# Mutations in a minibinder against a Bacteroidota NUDIX hydrolase

The target was a NUDIX hydrolase from Bacteroidota.

Target sequence: MPTGTISLKARLILYHRGRILLLKQTKPNGGNYTLVGGTVESREFARQSLVREAYEEAGVRLRERDLELVHVLHKTIGDDHRLVLYFKAYKWGGELQAKETHKFKEVEWFYLDGLPKNLTSTVRHVLQQYRQGNLYSEYLKR

Starting binder sequence: KLTHAEKIEELMELVANNYSREAIDREAARRGLSGDPEALAEFRREKVREAIRAIEEFERAHFSQ

A model of the two together, with the target as the first chain:
Amino acid sequence: MPTGTISLKARLILYHRGRILLLKQTKPNGGNYTLVGGTVESREFARQSLVREAYEEAGVRLRERDLELVHVLHKTIGDDHRLVLYFKAYKWGGELQAKETHKFKEVEWFYLDGLPKNLTSTVRHVLQQYRQGNLYSEYLKR
Amino acid sequence: KLTHAEKIEELMELVANNYSREAIDREAARRGLSGDPEALAEFRREKVREAIRAIEEFERAHFSQ
């Protein structure tokens, strides 16, 4: 039995013209690019959570039916365990902007062959696993 | 009945035990598919589809209430 926390998260790999959407964290929150998404609350489905989070964080409007599960990560950070569901989408609406400005300073599109150097190590790992066709991976974050 | 954390833990075990590349390939070997690259690839794709359905069913049973 884990002694720390256990949480479920949902994250978005949103495609537009061969690029994926990343959010840049403010410096107090790490200063790295990451994927849209967050914690799935106890009374939500993962897709519902991601639809809510995409709008709250980046002004992106999604439909649950347009989200395809493509990767599952078991991430450990010390005693904390996170199960993270990654959903791919190509269809979206809304107006892109960093909406939770205390956490995120900008939204930006990147080609998969030109990912930023300050991408979180977790997202870099997941994108590599996903491109290899693996549904599941594990990641120990120190 | 299960706590939120217990639901997540059960889902973690479900995926790790059945849907890792290693687990999928072990089952393919039991079915005699390891020597047939096309059959193995199709089996892997079917397992991915199965995993997605299992996760969605688990969510429907445990997280909607």

All structures and binding changes described here were predicted by a computational model, and none was measured in an experiment.

## Trial 1: E56V

Predicted binding by the E56V variant trailed that of the starting design, which was the first template (the best design so far). Glu56, on binder helix 3, had formed a salt bridge with the target's Arg47. Valine is short and uncharged and cannot make that pairing, and the variant could not be placed on the target with confidence. Loss of the charge pair was the likely cause, though valine's poor fit in helices may have added to it. Glu56 was kept.

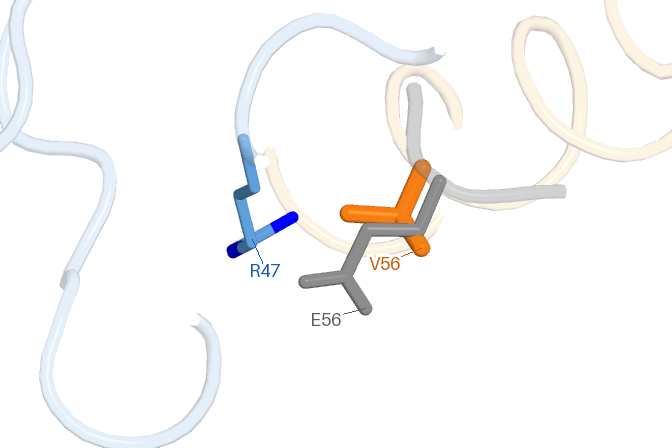
E56V beside target Arg47, with the old side chain in gray, the new one in orange and the target residue in blue. Dashes in these pictures mark polar contacts in a single prediction; some don't hold up in repeat predictions, and the text doesn't count them.

## Trial 2: E59L

E59L was predicted to be strongly unfavorable for binding. One turn further along binder helix 3, Glu59 had rested against the target's Phe45 and Ala46 and hydrogen-bonded to the backbone of Ala46. With leucine there, no reliable arrangement of the complex emerged. Leucine offers nonpolar surface but has no side-chain hydrogen-bond acceptor, which suggested that the bond to the target's backbone was an important anchor. The template was unchanged.

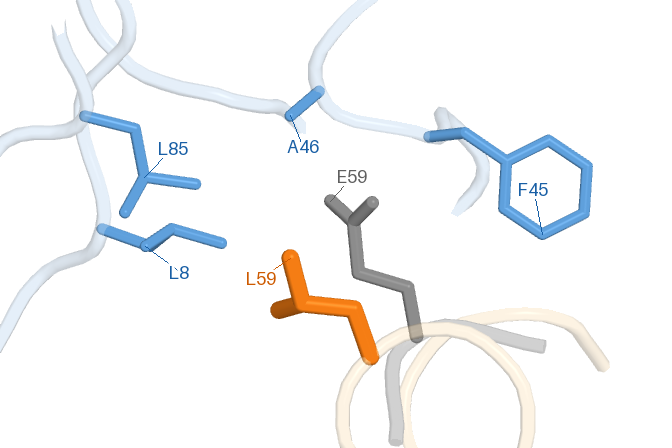
E59L with target Leu8, Phe45, Ala46 and Leu85.

## Trial 3: S64G

With S64G, the binder's modelled affinity climbed sharply. Ser64, in the binder's C-terminal loop, had lain against the target's Phe45, whereas Gly64 only grazed the target loop from Ser42 to Phe45. Such light contact did not account for so large a gain. Glycine can adopt backbone angles that are difficult for other residues, so it may have let the tail settle with less strain. S64G was carried into the template.

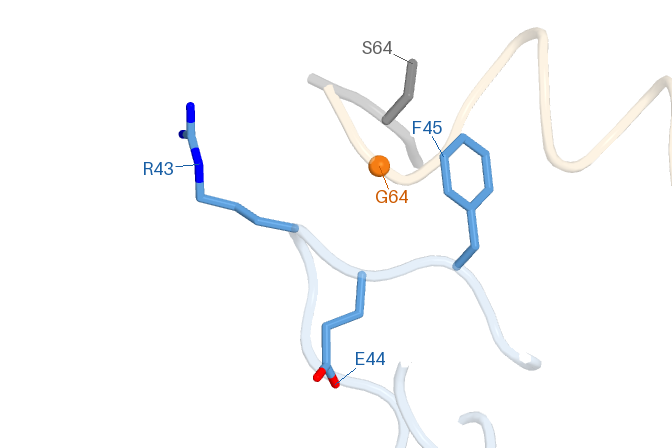
S64G next to target Arg43, Glu44 and Phase45.

## Trial 4: A39K

Computed binding by the A39K variant surpassed that of the template. Position 39 lay on binder helix 3, and neither alanine nor lysine made lasting contact with the target, so the contacts offered no explanation. An indirect effect was possible, for example through the binder's overall charge or a pairing with its own Glu42, about a turn away. The template became S64G/A39K.

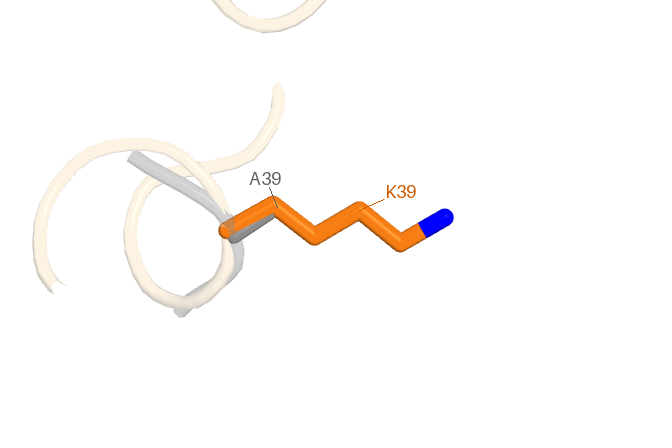
A39K, with no target residue near enough to be drawn.

## Trial 5: E42A

E42A was neutral for predicted binding. Glu42, also on binder helix 3, had no persistent partner on the target, and alanine gained none. Alanine suits helices, which probably made it an easy replacement away from the interface. Like A39K, this mutation shifted the binder's charge in the positive direction, and it also removed a possible partner of Lys39, so the flat result supported neither explanation for the previous trial. E42A was not retained.

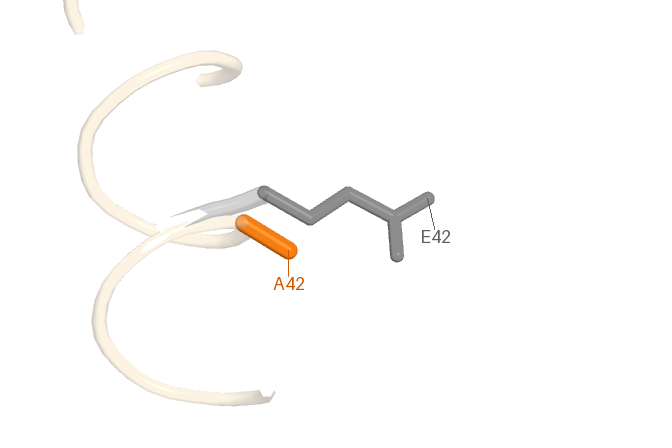
E42A, with no target residue close enough to appear.

## Trial 6: V15A

When V15A was made, the binder's expected affinity fell steeply. Val15, on binder helix 1, had packed against the target's strand residues Val72 and Tyr136. The smaller alanine still reached Tyr136 but no longer met Val72. On helix 3, the binder's Ala51 also lost the contact with target Leu135 that it had in this template. The effect therefore seemed to extend beyond the mutated site, perhaps by altering how the helices sat on the target. Val15 stayed.

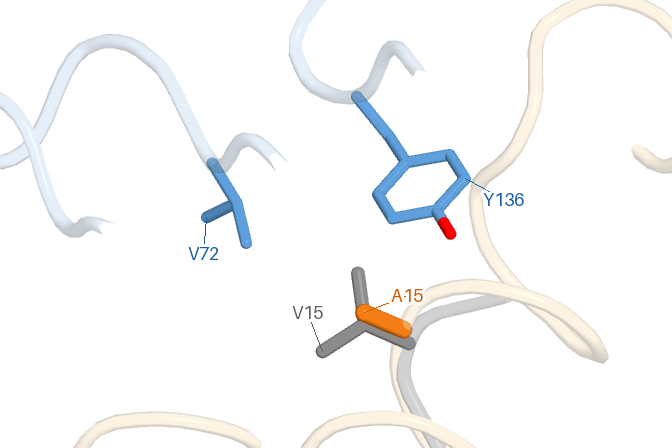
V15A with target Val72 and Tyr136.

## Trial 7: A51G

Modelled binding by the A51G variant far exceeded that of the template. Ala51, on binder helix 3, had pressed on the target's Leu135, which glycine merely brushed. New packing appeared elsewhere: binder Tyr19 against that same Leu135, binder Arg21 against target Asn134, and binder Met12 against target Ile6.

Glycine usually destabilizes a helix, so something presumably outweighed that cost. One reading was that removing the methyl group made room for the target loop bearing Asn134 and Leu135 to nestle against the binder. The template became S64G/A39K/A51G.

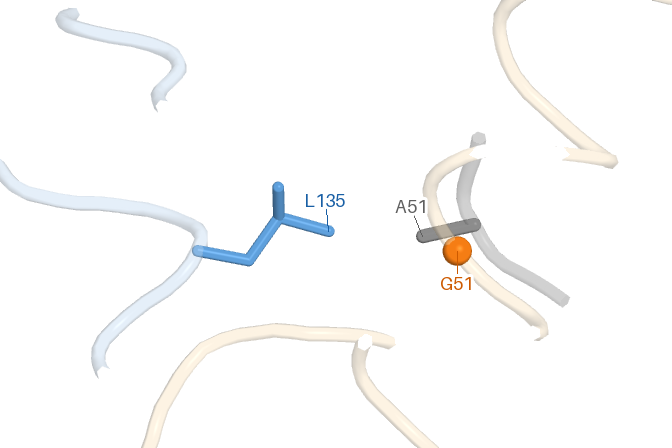
A51G beside target Leu135.

## Trial 8: Q65P

Q65P had little effect on computed binding. Gln65, the binder's last residue, had only skimmed the target's Ser42 in this template, while proline lay against the target's Phe45. A proline ring can stack well on an aromatic ring, but chain ends tend to be mobile, which may be why the new contact brought no clear benefit. The mutation was not carried forward.

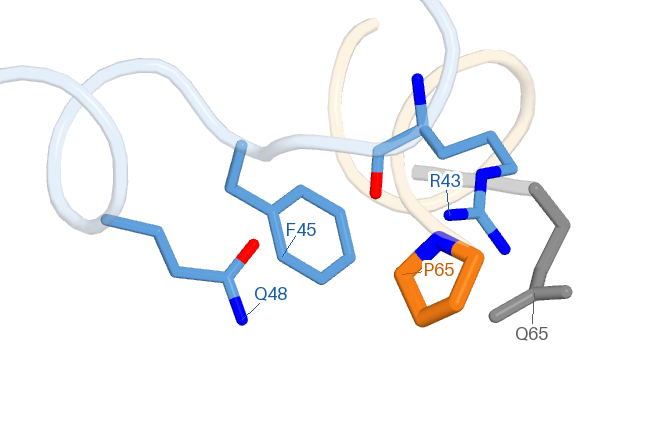
Q65P with target Arg43, Phe45 and Gln48.

## Trial 9: E9S

With E9S in place, the binder's predicted affinity was preserved. Glu9, on binder helix 1, had leaned on the target's Met1 and Ile6, and the shorter serine kept only a faint contact with Ile6. Unlike Glu56 and Glu59, this glutamate had made no salt bridge or hydrogen bond with the target, and its packing near the target's N-terminus appeared to be dispensable. The template kept Glu9.

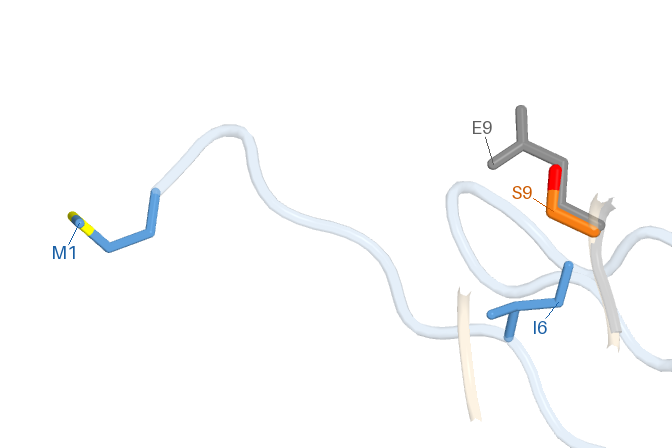
E9S near target Met1 and Ile6.

## Trial 10: I55K

Binding by the I55K variant was predicted to fall far short of the template's. Ile55, on binder helix 3, had sat against Leu69 in a target strand, and the lysine variant gave no trustworthy model of the complex. Lysine would bring a charge onto a hydrophobic surface, where shedding its bound water is costly. That penalty, together with the loss of isoleucine's branched nonpolar shape, was the probable reason. Ile55 was retained.

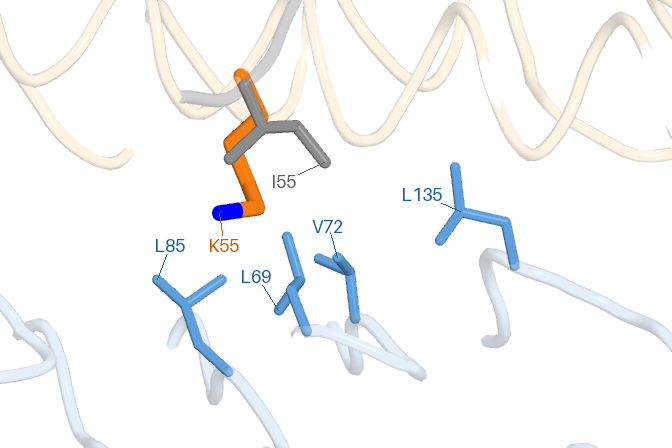
I55K, with the variant laid onto the template's pose, among target Leu69, Val72, Leu85 and Leu135.

## Trial 11: A16M

A16M was neutral for binding in the model. Ala16, on binder helix 1, had contacted the target's Tyr136, and methionine did the same without picking up another partner. Methionine often pairs well with aromatic rings, but here a methyl group seemed to supply all the packing that was useful. The template stayed as it was.

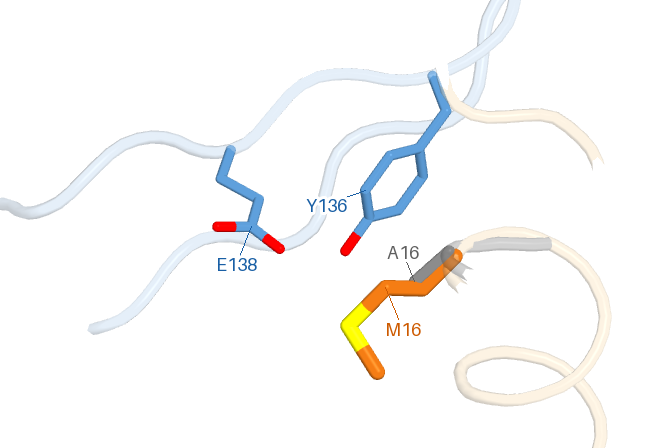
A16M with target Tyr136 and Glu138.

## Trial 12: F63M

The binder's computed affinity held steady under F63M. Phe63, in the binder's C-terminal loop, had packed against the target's Leu8 and Phe45, and methionine touched both only lightly. Elsewhere, binder Arg21 stopped packing against target Asn134. The thinner contacts did not show up in the outcome, which suggested that an aromatic ring was not essential at position 63. F63M was not adopted.

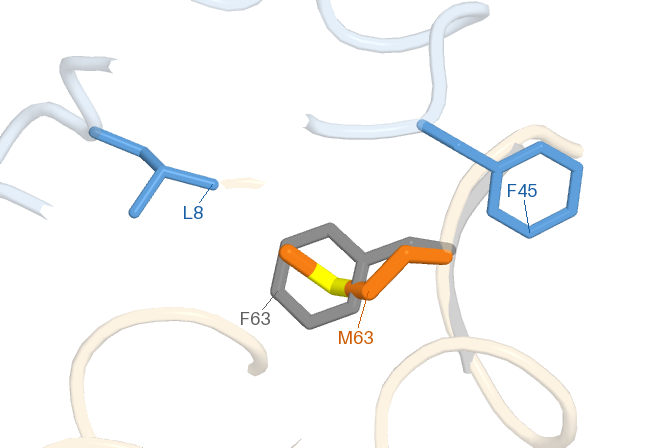
F63M beside target Leu8 and Phe45.

## Trial 13: E13A

Expected binding by the E13A variant resembled that of the template. Glu13, on binder helix 1, had made only glancing contact with the target's Met1, and alanine had no stable contact at all. As with E9S, shortening an acidic side chain near the target's N-terminus seemed to remove little of value. The template was again unchanged.

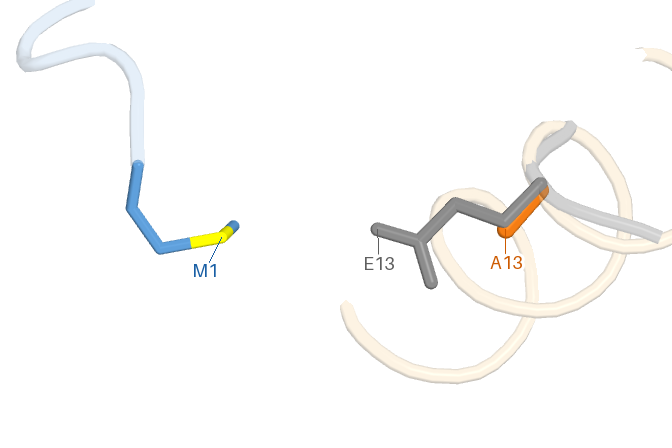
E13A near target Met1.

## Trial 14: V15A

V15A, now made on the template carrying Gly51, was predicted to be neutral for binding. The local change matched that in trial 6: binder Val15 had contacted the target's Val72 and Tyr136, and alanine kept only Tyr136. This time, however, no contact was lost elsewhere.

The two templates differed only by A51G, so the cost of V15A depended on position 51, and losing Val72 could not by itself explain the earlier steep drop. Possibly the packing that came with Gly51, including that of binder Tyr19 on target Leu135, held the binder in place without valine's help. With no gain to show, V15A was left out.

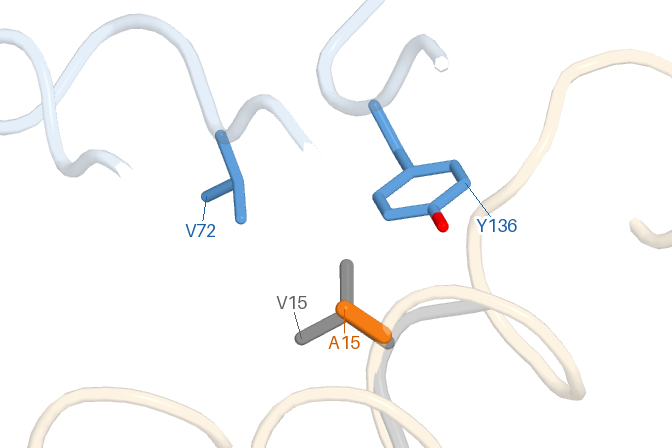
V15A on the Gly51 template, with target Val72 and Tyr136.

## Trial 15: M12L

When M12L was introduced, the binder's modelled affinity was maintained. Met12, on binder helix 1, had stretched across the target's Met1, Ile6, His74 and Leu83. Leucine kept His74 and Leu83, gave up Met1 and Ile6, and reached the target's Tyr136. The two side chains are hydrophobic and similar in volume, and the exchange of partners apparently came out even. Met12 remained in the template.

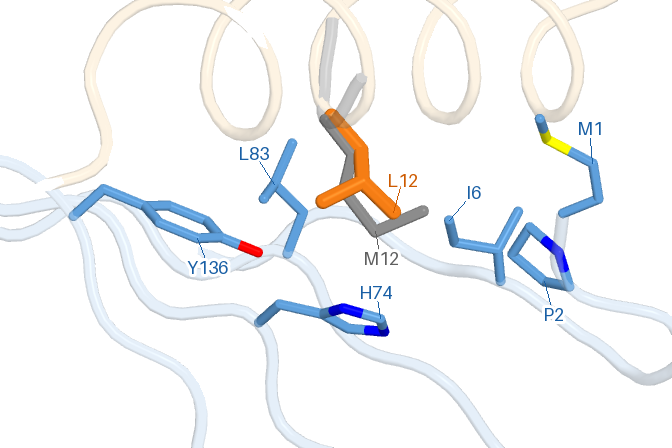
M12L among target Met1, Pro2, Ile6, His74, Leu83 and Tyr136.

## Trial 16: Y19L

Predicted binding by the Y19L variant lagged behind that of the template. Tyr19, at the end of binder helix 1, had rested on the target's Leu135, and leucine did so too. The differences lay further back along the helix, where binder Met12 gained contact with target His81 and Arg82, and binder Ile8 lost target Leu83. This hinted that the broad tyrosine ring helped set the lie of helix 1, although the contacts did not establish a cause. Tyr19 was kept.

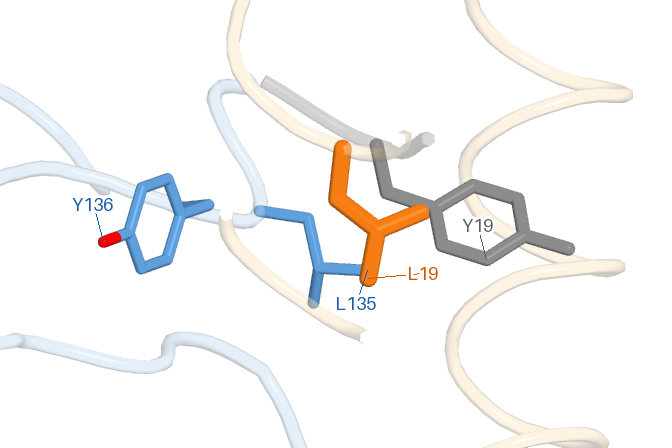
Y19L beside target Leu135 and Tyr136.

## The final design: S64G/A39K/A51G

The best design overall was S64G/A39K/A51G. Its predicted binding was far better than that of the starting design, and its interface was modelled with confidence.

Final binder sequence: KLTHAEKIEELMELVANNYSREAIDREAARRGLSGDPEKLAEFRREKVREGIRAIEEFERAHFGQ

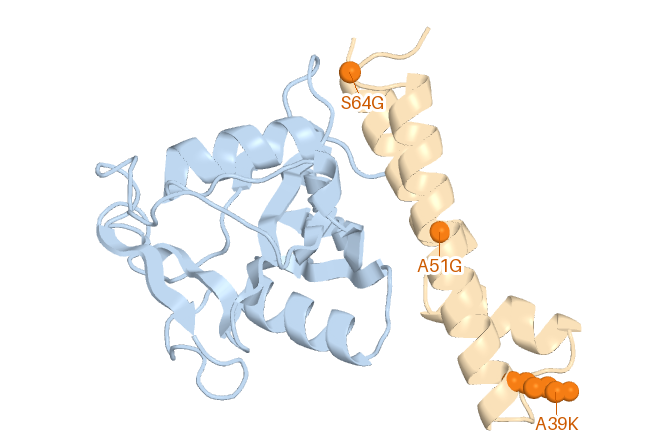
The whole final complex, with the target in pale blue, the binder in pale orange and the side chains that differ from the start as orange spheres.

## What the predictions favored against this target

The predictions favored a hydrophobic binder face with polar anchors beside it. On helix 1, Ile8, Leu11, Met12, Val15 and Ala16 covered a target surface that included Ile6, Leu8, Val72, His74, Leu83 and Tyr136. On helix 3, Val48, Ile52 and Ile55 covered the target's Leu69 and Leu135. Glutamate was favored at binder positions 56 and 59, paired with target Arg47 and the backbone of target Ala46, respectively. Binder Arg21 hydrogen-bonded to the target's Gln132 and Asn134, but its contribution was not tested by mutation.

Among the binder residues compared, the model preferred nonpolar isoleucine at 55, aromatic tyrosine at 19, and glycine at 51 and 64, where room or flexibility seemed to matter more than direct packing. It also preferred lysine at 39, for no reason evident in the contacts. Position 12 accepted methionine or leucine, and positions 9, 13, 16, 42, 63 and 65 each tolerated the substitution tried.

The changes to avoid, according to the predictions, were nonpolar replacements for the binder's Glu56 or Glu59, a charged lysine at 55, leucine at 19, and alanine at 15 while position 51 was still alanine. Valine at 15 was the safer choice, since it served with either residue at 51.